User: The target is the MmcQ protein from Oscillospiraceae.

Target sequence: MTVKEQLFAYAADTYGVEPDYPFSTAPTYAVLRHLSNRKWFALVMDVPRVRLGLDGDSRVDILNIKCDPILSGSLRMEKGYFPAYHMNHEGWLTILLDGTVPVEDIIPLLDMSYELTLKMPKKRRKPKEDSGV

Starting minibinder: SRRKRRRIRFYRRYTLRRLRRTLRSGVSGAEALAAIRYYGLLFYNLAALVLAEPDDEDEDEDEELFGYYYDKNGKYRSIPLSDEEKINAALAQ

A model of the two together, with the target as the first chain:
């Protein structure tokens, strides 16, 4: 199984989420979104390696996830992590899915992105007293 | 809150995991001390950020996500990711 396929299997098993493909002109671009609030917590794309500053003409899978900027800044010092491709650079991170980053390192980051994006729609919810429950 | 505690536990576990990997790679004593200091400070800053957030985490505040791309003319553009029709049009170029 490819890294992408392993991550999709993990998301189905763990979050109950299947990828959807909202981009008709880029049908391989996959979004993982919360069932509860429909917010994206992951975007998977295939992009030319040159767009990431890598050698070669082939395409490579990447994962965009929400990541705290302090952690993102630390990770981007290592191979396989990049500034968010085609998304807000603040708060998002790109991870190479070609085996450079072990899947066991990616899964915790995917879990964190899921947690960070787990919010209720603002217009459908009145503010409530925060009891800390 | 429970969410804050989960995030802090995650950051502690994650930064310790990275530190242990670094230490197992055969670094010098000076490199080991530098790594301990680096990952300790990283965790401290992450935890401080979480604790500084309001406990009512989602009160009237949404992050707007933007896609960024170069159009046909080479111009750098942004569009809200909530606007799937515009994203599809932009990706069609």
């Amino acid at each position: 199984m490819t890294v992408k396929e392993q991550l999709f299997a993990y998301a189905a098993d763990t979050y109950g989420v299947e990828p959807d493909y909202p981009f008709s002109t880029a049908p391989t671009y996959a979004v993982l979104r919360h069932l509860s609030n429909r917010k994206w917590f992951a975007l998977v794309m295939d992009v030319p390696r040159v767009r990431l500053g890598l050698d070669g003409d082939s395409r490579v899978d990447i994962l965009n996830i929400k990541c705290d900027p302090i952690l993102s800044g630390s990770l981007r010092m290592e191979k396989g992590y990049f500034p968010a491709y085609h998304m807000n650079h603040e708060g998002w991170l790109t991870i190479l899915l070609d085996g450079t980053v072990p899947v066991e390192d990616i899964i915790p980051l995917l879990d964190m992105s899921y947690e960070l994006t787990l919010k209720m729609p603002k217009k459908r919810r009145k503010p409530k007293e925060d009891s800390g429950v | 809150s429970r969410r804050k505690r989960r995030r802090i536990r995650f950051y502690r576990r994650y930064t310790l995991r990275r530190l242990r990997r670094t230490l197992r790679s055969g670094v010098s004593g000076a490199e080991a001390l530098a790594a301990i200091r680096y990952y300790g400070l990283l965790f401290y800053n992450l935890a401080a950020l979480v604790l500084a957030e309001p406990d009512d985490e989602d009160e009237d505040e949404d992050e707007e996500l933007f896609g960024y791309y170069y159009d046909k003319n080479g111009k750098y553009r942004s569009i809200p990711l909530s606007d799937e029709e515009k994203i599809n049009a932009a990706l069609a170029q």

Model: Every structure and binding outcome here comes from computation, not from experiment.

User: What happens with Gly67 to Trp, in the binder's first strand?

Model: This mutant scores far above the starting design and becomes the baseline. With glycine, the binder cannot be placed reliably on the target. Trp67 packs against the target's Leu43, Met45 and His86, so its large ring probably anchors the binder on a mostly nonpolar patch that glycine has no side chain to cover.

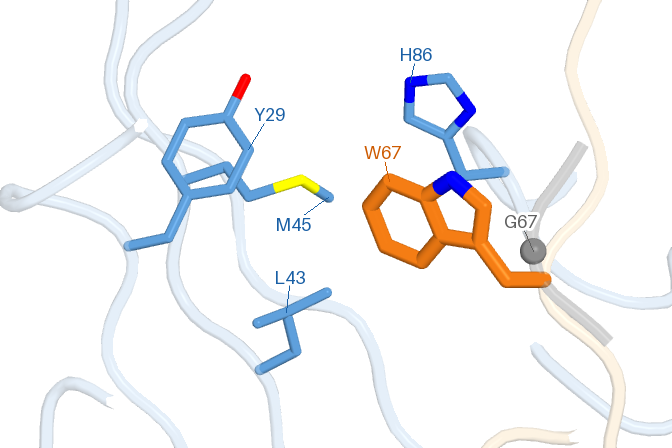
Gly67 to Trp, with the old residue gray, the new one orange, and target residues Tyr29, Leu43, Met45 and His86 blue. Dashes in these pictures mark polar contacts in a single prediction; the text goes by what most predictions agree on, which may be fewer bonds.

User: What about Arg3 to Lys in helix 1, together with Ile87 to Asp in helix 3?

Model: The pair scores below the baseline and is dropped. Lys3 hydrogen bonds to the backbone of target Leu118, giving up arginine's backbone hydrogen bond and salt bridge with target Glu115. Asp87 trades packing on target Phe23 for hydrogen bonds to neighboring Ser24 and Thr25, and the binder shifts. Either substitution could be responsible.

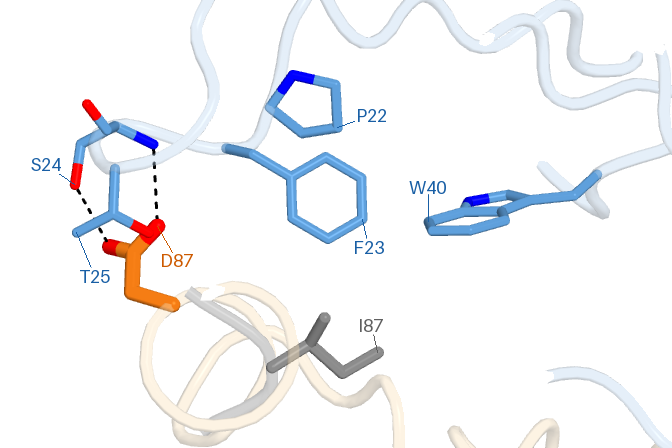
Ile87 to Asp, beside target Phe23, Ser24 and Thr25.

User: How does Asp56 to Ile, in a binder loop, fare?

Model: It scores about level with the baseline, so Asp56 stays. The aspartate only grazes target Lys123, and isoleucine finds no lasting partner.

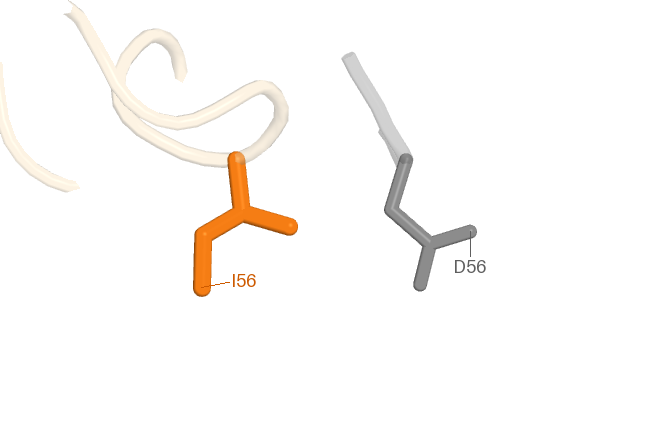
Asp56 to Ile, with the old binder overlaid on the new pose and no target residue near enough to draw.

User: And Leu91 to His, in helix 3?

Model: This one scores below the baseline. Leu91 rests against the target's Phe23 and Tyr29, whereas histidine hydrogen bonds to target Thr25 and packs on Ala26. The new polar contact seems a poor exchange for covering those aromatic rings, and leucine is retained.

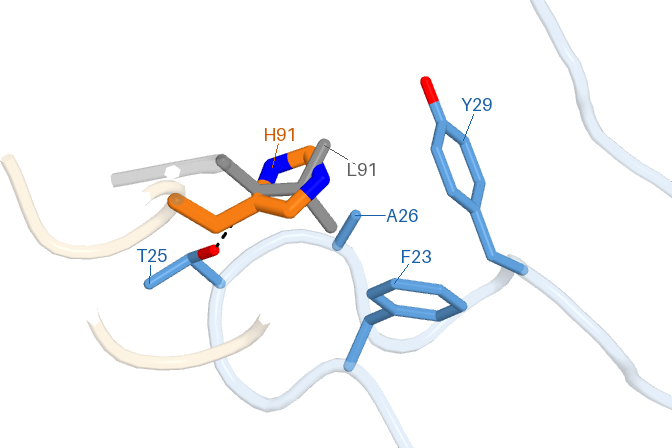
Leu91 to His, among target Phe23, Thr25, Ala26 and Tyr29.

User: What does Phe10 to Leu do in helix 1?

Model: It scores above the baseline and is carried forward. Phenylalanine packs on target Pro108 and Met112, while leucine lies against Asp111, Met112 and Glu115. Nearby, binder Tyr14 gains packing on target Met112 and binder Arg18 forms a salt bridge with target Asp105, though other contacts lapse. The smaller side chain may let the two helices settle together more comfortably.

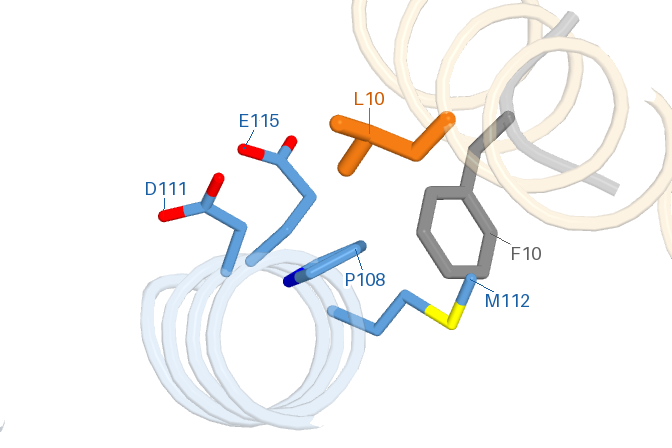
Phe10 to Leu, facing target Pro108, Asp111, Met112 and Glu115.

User: How about Leu46 to Glu, in helix 2?

Model: The mutant scores below the baseline, which keeps Leu46. Leucine covers the target's Asp68, Ile70 and Leu71. Glutamate holds on to only Ile70 of these, adds a hydrogen bond to target Ser74, and the pose moves. A negative charge is probably unwelcome on a greasy surface next to an aspartate.

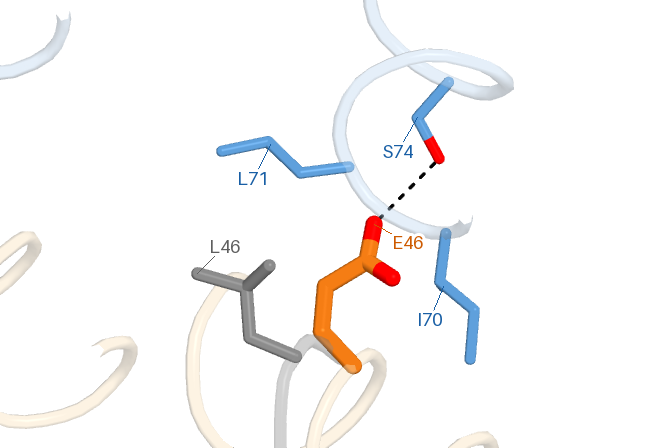
Leu46 to Glu near target Ile70, Leu71 and Ser74, with the old binder overlaid on the new pose.

User: What comes of Leu10 to Ile?

Model: It scores below the baseline, so Leu10 remains. Isoleucine still meets target Asp111 and Met112 but touches Pro108 in place of Glu115, and binder Tyr14 loses its packing on target Leu71 and Met112. Shape evidently matters as well as hydrophobicity: branching next to the backbone may fit less well here.

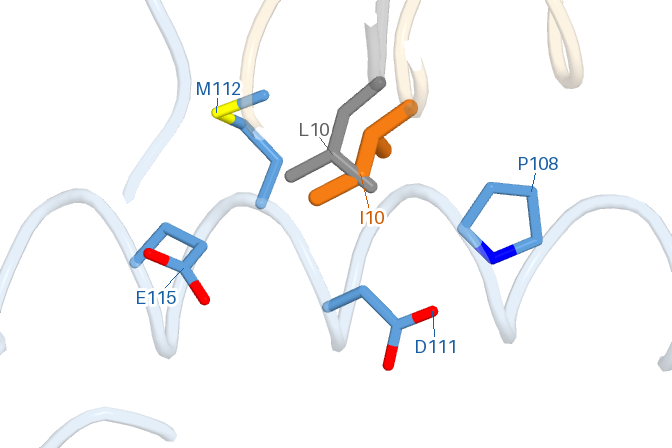
Leu10 to Ile, against target Pro108, Asp111, Met112 and Glu115.

User: And the loop substitution Glu59 to Val?

Model: The result is roughly even with the baseline, and Glu59 is kept. Both side chains merely brush target Lys119, with valine also skimming Lys122. Binder Arg17 picks up packing on target Glu104, to no evident benefit.

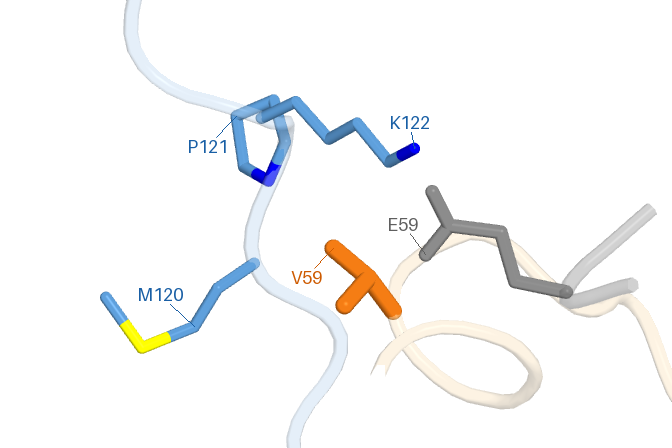
Glu59 to Val near target Met120, Pro121 and Lys122, with the old binder superimposed on the new pose.

User: What about Glu84 to Asp, in helix 3?

Model: It scores on a par with the baseline and is not adopted. On the target, Glu84 packs against Pro22 and Trp40, hydrogen bonds to Trp40 and forms a salt bridge with Arg33. The shorter aspartate maintains none of this. The contacts do not explain why the loss is tolerated.

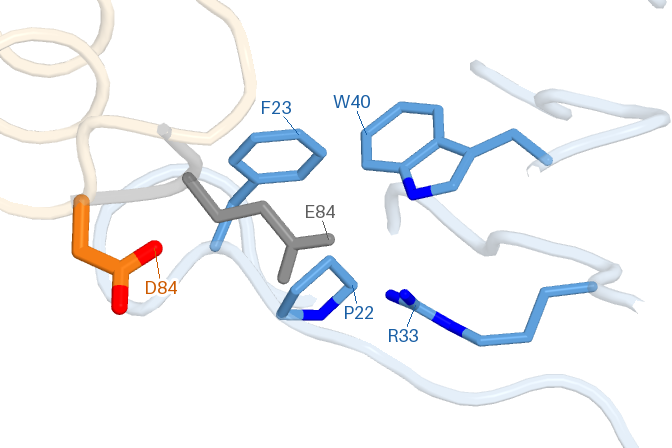
Glu84 to Asp, with target Pro22, Phe23, Arg33 and Trp40.

User: How does Ala92 to Gln, further along that helix, compare?

Model: It comes out level with the baseline, leaving Ala92 in place. Both residues pack on target Thr25, and the longer side chain finds nothing more.

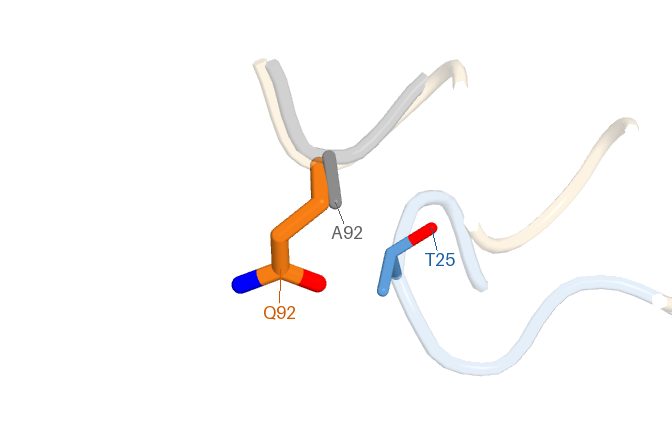
Ala92 to Gln, next to target Thr25.

User: What if Leu65 to Tyr, in a loop, is combined with Leu91 to Phe?

Model: Together they score about the same as the baseline, and neither is kept. Tyr65 packs on target Lys66 and Trp92, which leucine hardly reaches. Phe91 preserves the contacts with target Phe23 and Tyr29 and adds Ala26. Both substitutions may be harmless, or their effects may cancel.

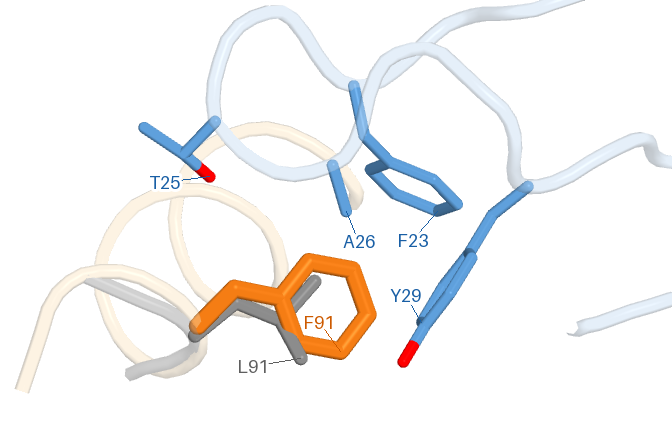
Leu91 to Phe, among target Phe23, Thr25, Ala26 and Tyr29.

User: And Glu63 to Asp, also in a loop?

Model: This mutant roughly matches the baseline, so Glu63 stays. Shortening the side chain reduces a salt bridge with target Lys66 to a glancing contact, which suggests that this bridge contributes little.

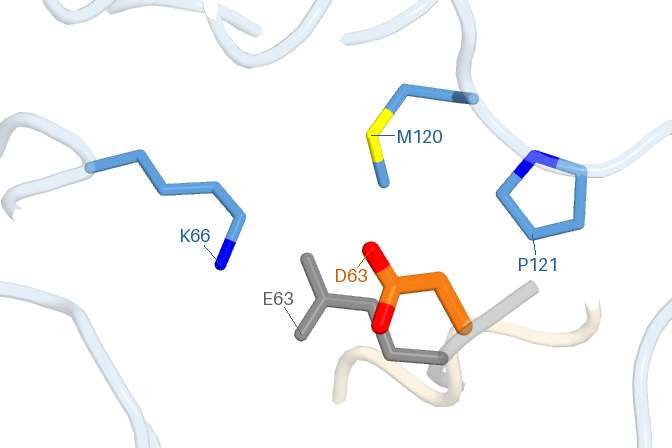
Glu63 to Asp, near target Lys66, Met120 and Pro121.

User: What does Ser82 to Asp do, in the loop before helix 3?

Model: It scores neither clearly above nor below the baseline, and serine is retained. Ser82 hydrogen bonds to target Arg124, while aspartate makes no persistent contact despite its complementary charge. That hydrogen bond appears dispensable.

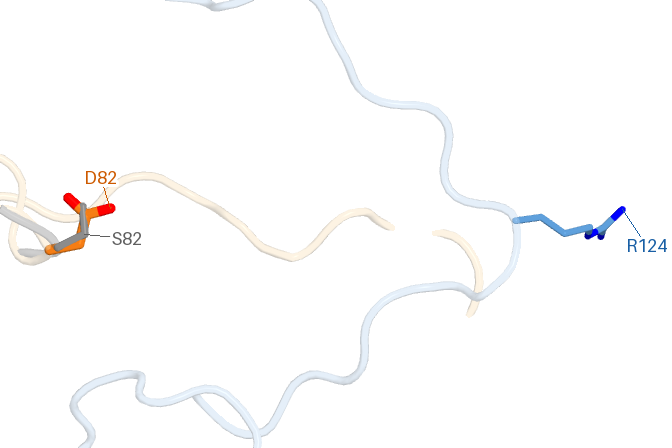
Ser82 to Asp, beside target Arg124.

User: How about Leu42 to Tyr in helix 2, along with Trp67 to Gln?

Model: This mutant scores far below the baseline and is discarded. Leu42 lightly touches target Ile70, Leu71 and Ser74, and Trp67 sits on target Leu43, Met45 and His86. With both replaced, no reliable binding arrangement is predicted. Losing tryptophan is a plausible cause, given the similar uncertainty with Gly67, but Tyr42 may also contribute.

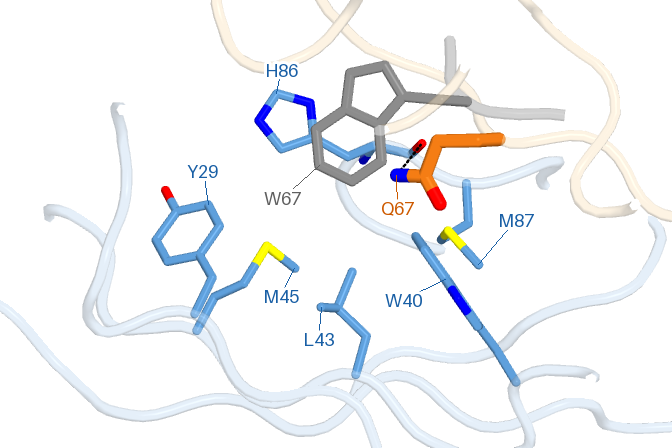
Trp67 to Gln, with target residues including Leu43, Met45 and His86.

User: What happens with Leu10 to Lys?

Model: Lysine scores far below the baseline, so leucine stays. It forms a salt bridge with target Glu115 but gives up leucine's packing on Asp111, Met112 and Glu115. Binder Arg6 and Arg7 also lose packing along that target helix. Of the residues tried here, only lysine fails to cover target Met112, which points to a need for a nonpolar side chain.

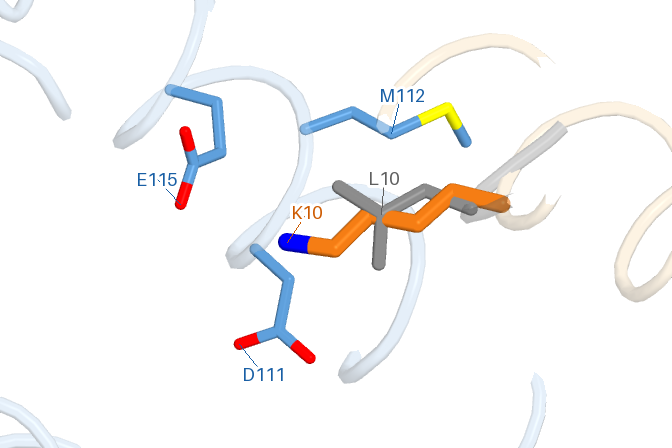
Leu10 to Lys, facing target Asp111, Met112 and Glu115.

User: And Leu42 to Asn?

Model: It scores far below the baseline and is set aside. Leucine's light contact with target Ile70, Leu71 and Ser74 disappears, the binder shifts, and its Arg6 and Arg7 lose contacts with target Glu115 and Leu116, respectively. So faint an original contact hardly explains so large a drop. Leucine may help hold the binder's helices in position.

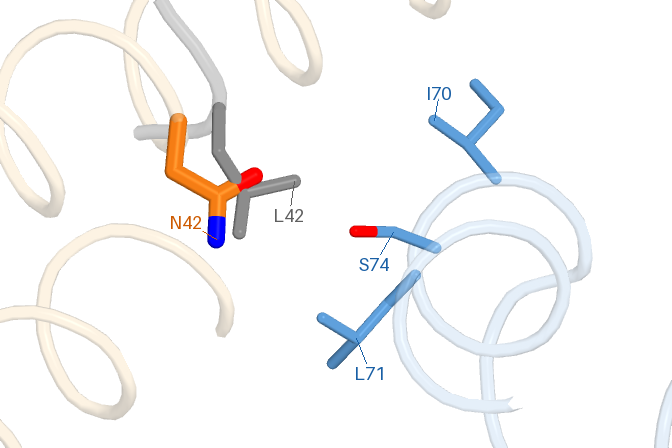
Leu42 to Asn, near target Ile70, Leu71 and Ser74.

User: How does Ala92 to Met fare?

Model: It scores about even with the baseline, which keeps alanine. Like alanine and glutamine, methionine simply packs on target Thr25, so size seems to matter little here.

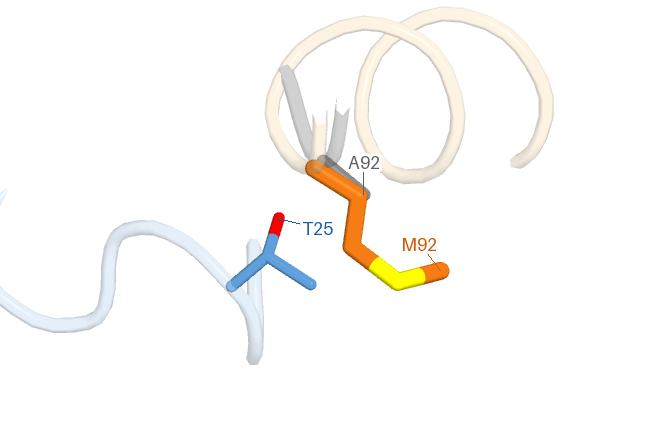
Ala92 to Met, next to target Thr25.

User: What about Arg17 to His in helix 1, with Leu65 to Glu?

Model: The pair scores above the baseline, and both are carried forward. His17 packs on target Glu104 and Asp105 and hydrogen bonds to the latter, where arginine only skims them. Glu65 replaces leucine's marginal contacts with a salt bridge to target Lys66, plus packing and a hydrogen bond with target Trp92. Both look like better polar matches, but neither is tested alone, so the credit cannot be divided.

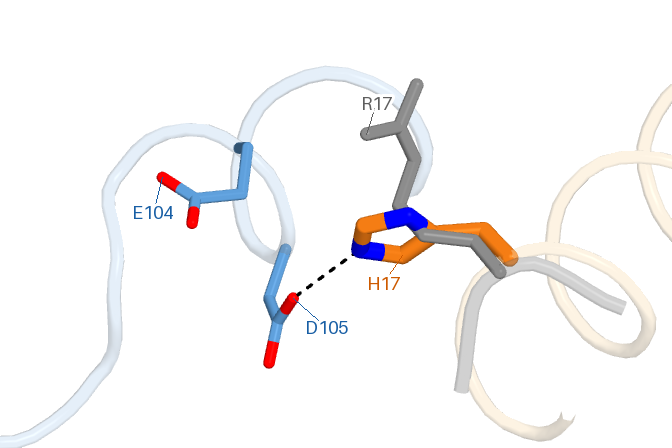
Arg17 to His, beside target Glu104 and Asp105.

User: Which design is best overall?

Model: It combines Gly67 to Trp, Phe10 to Leu, Arg17 to His and Leu65 to Glu. It scores far above the start, with a confidently predicted interface.

Final sequence: SRRKRRRIRLYRRYTLHRLRRTLRSGVSGAEALAAIRYYGLLFYNLAALVLAEPDDEDEDEDEEEFWYYYDKNGKYRSIPLSDEEKINAALAQ

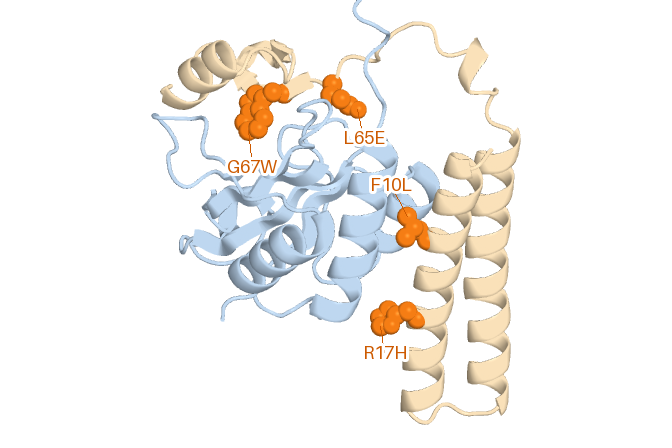
The whole final complex, with the target pale blue, the binder pale orange, and side chains that differ from the start as orange spheres.

User: What does this target want from a binder?

Model: The predictions favor well-fitted hydrophobic side chains on several patches. A large aromatic, Trp67, covers the target's Leu43, Met45 and His86. Leu10 suits the target helix around Met112 better than phenylalanine, isoleucine or lysine does. Leu42 and Leu46 face target Ile70 and Leu71, while Ile87 and Leu91 rest on target Phe23.

Around these patches, the predictions favor matched polar groups. His17 and Glu65, supported only as a pair, meet target Asp105 and Lys66, respectively. Arginines on helix 1 also pair with the target's acidic residues, though their individual value is untested. Binder positions 56, 59, 63, 82, 84 and 92 tolerate the substitutions tried.

The main thing to avoid is a polar or charged residue at binder positions 10, 42, 46 and 91, and probably 67 and 87. In these models, a new hydrogen bond or salt bridge does not make up for lost nonpolar packing there.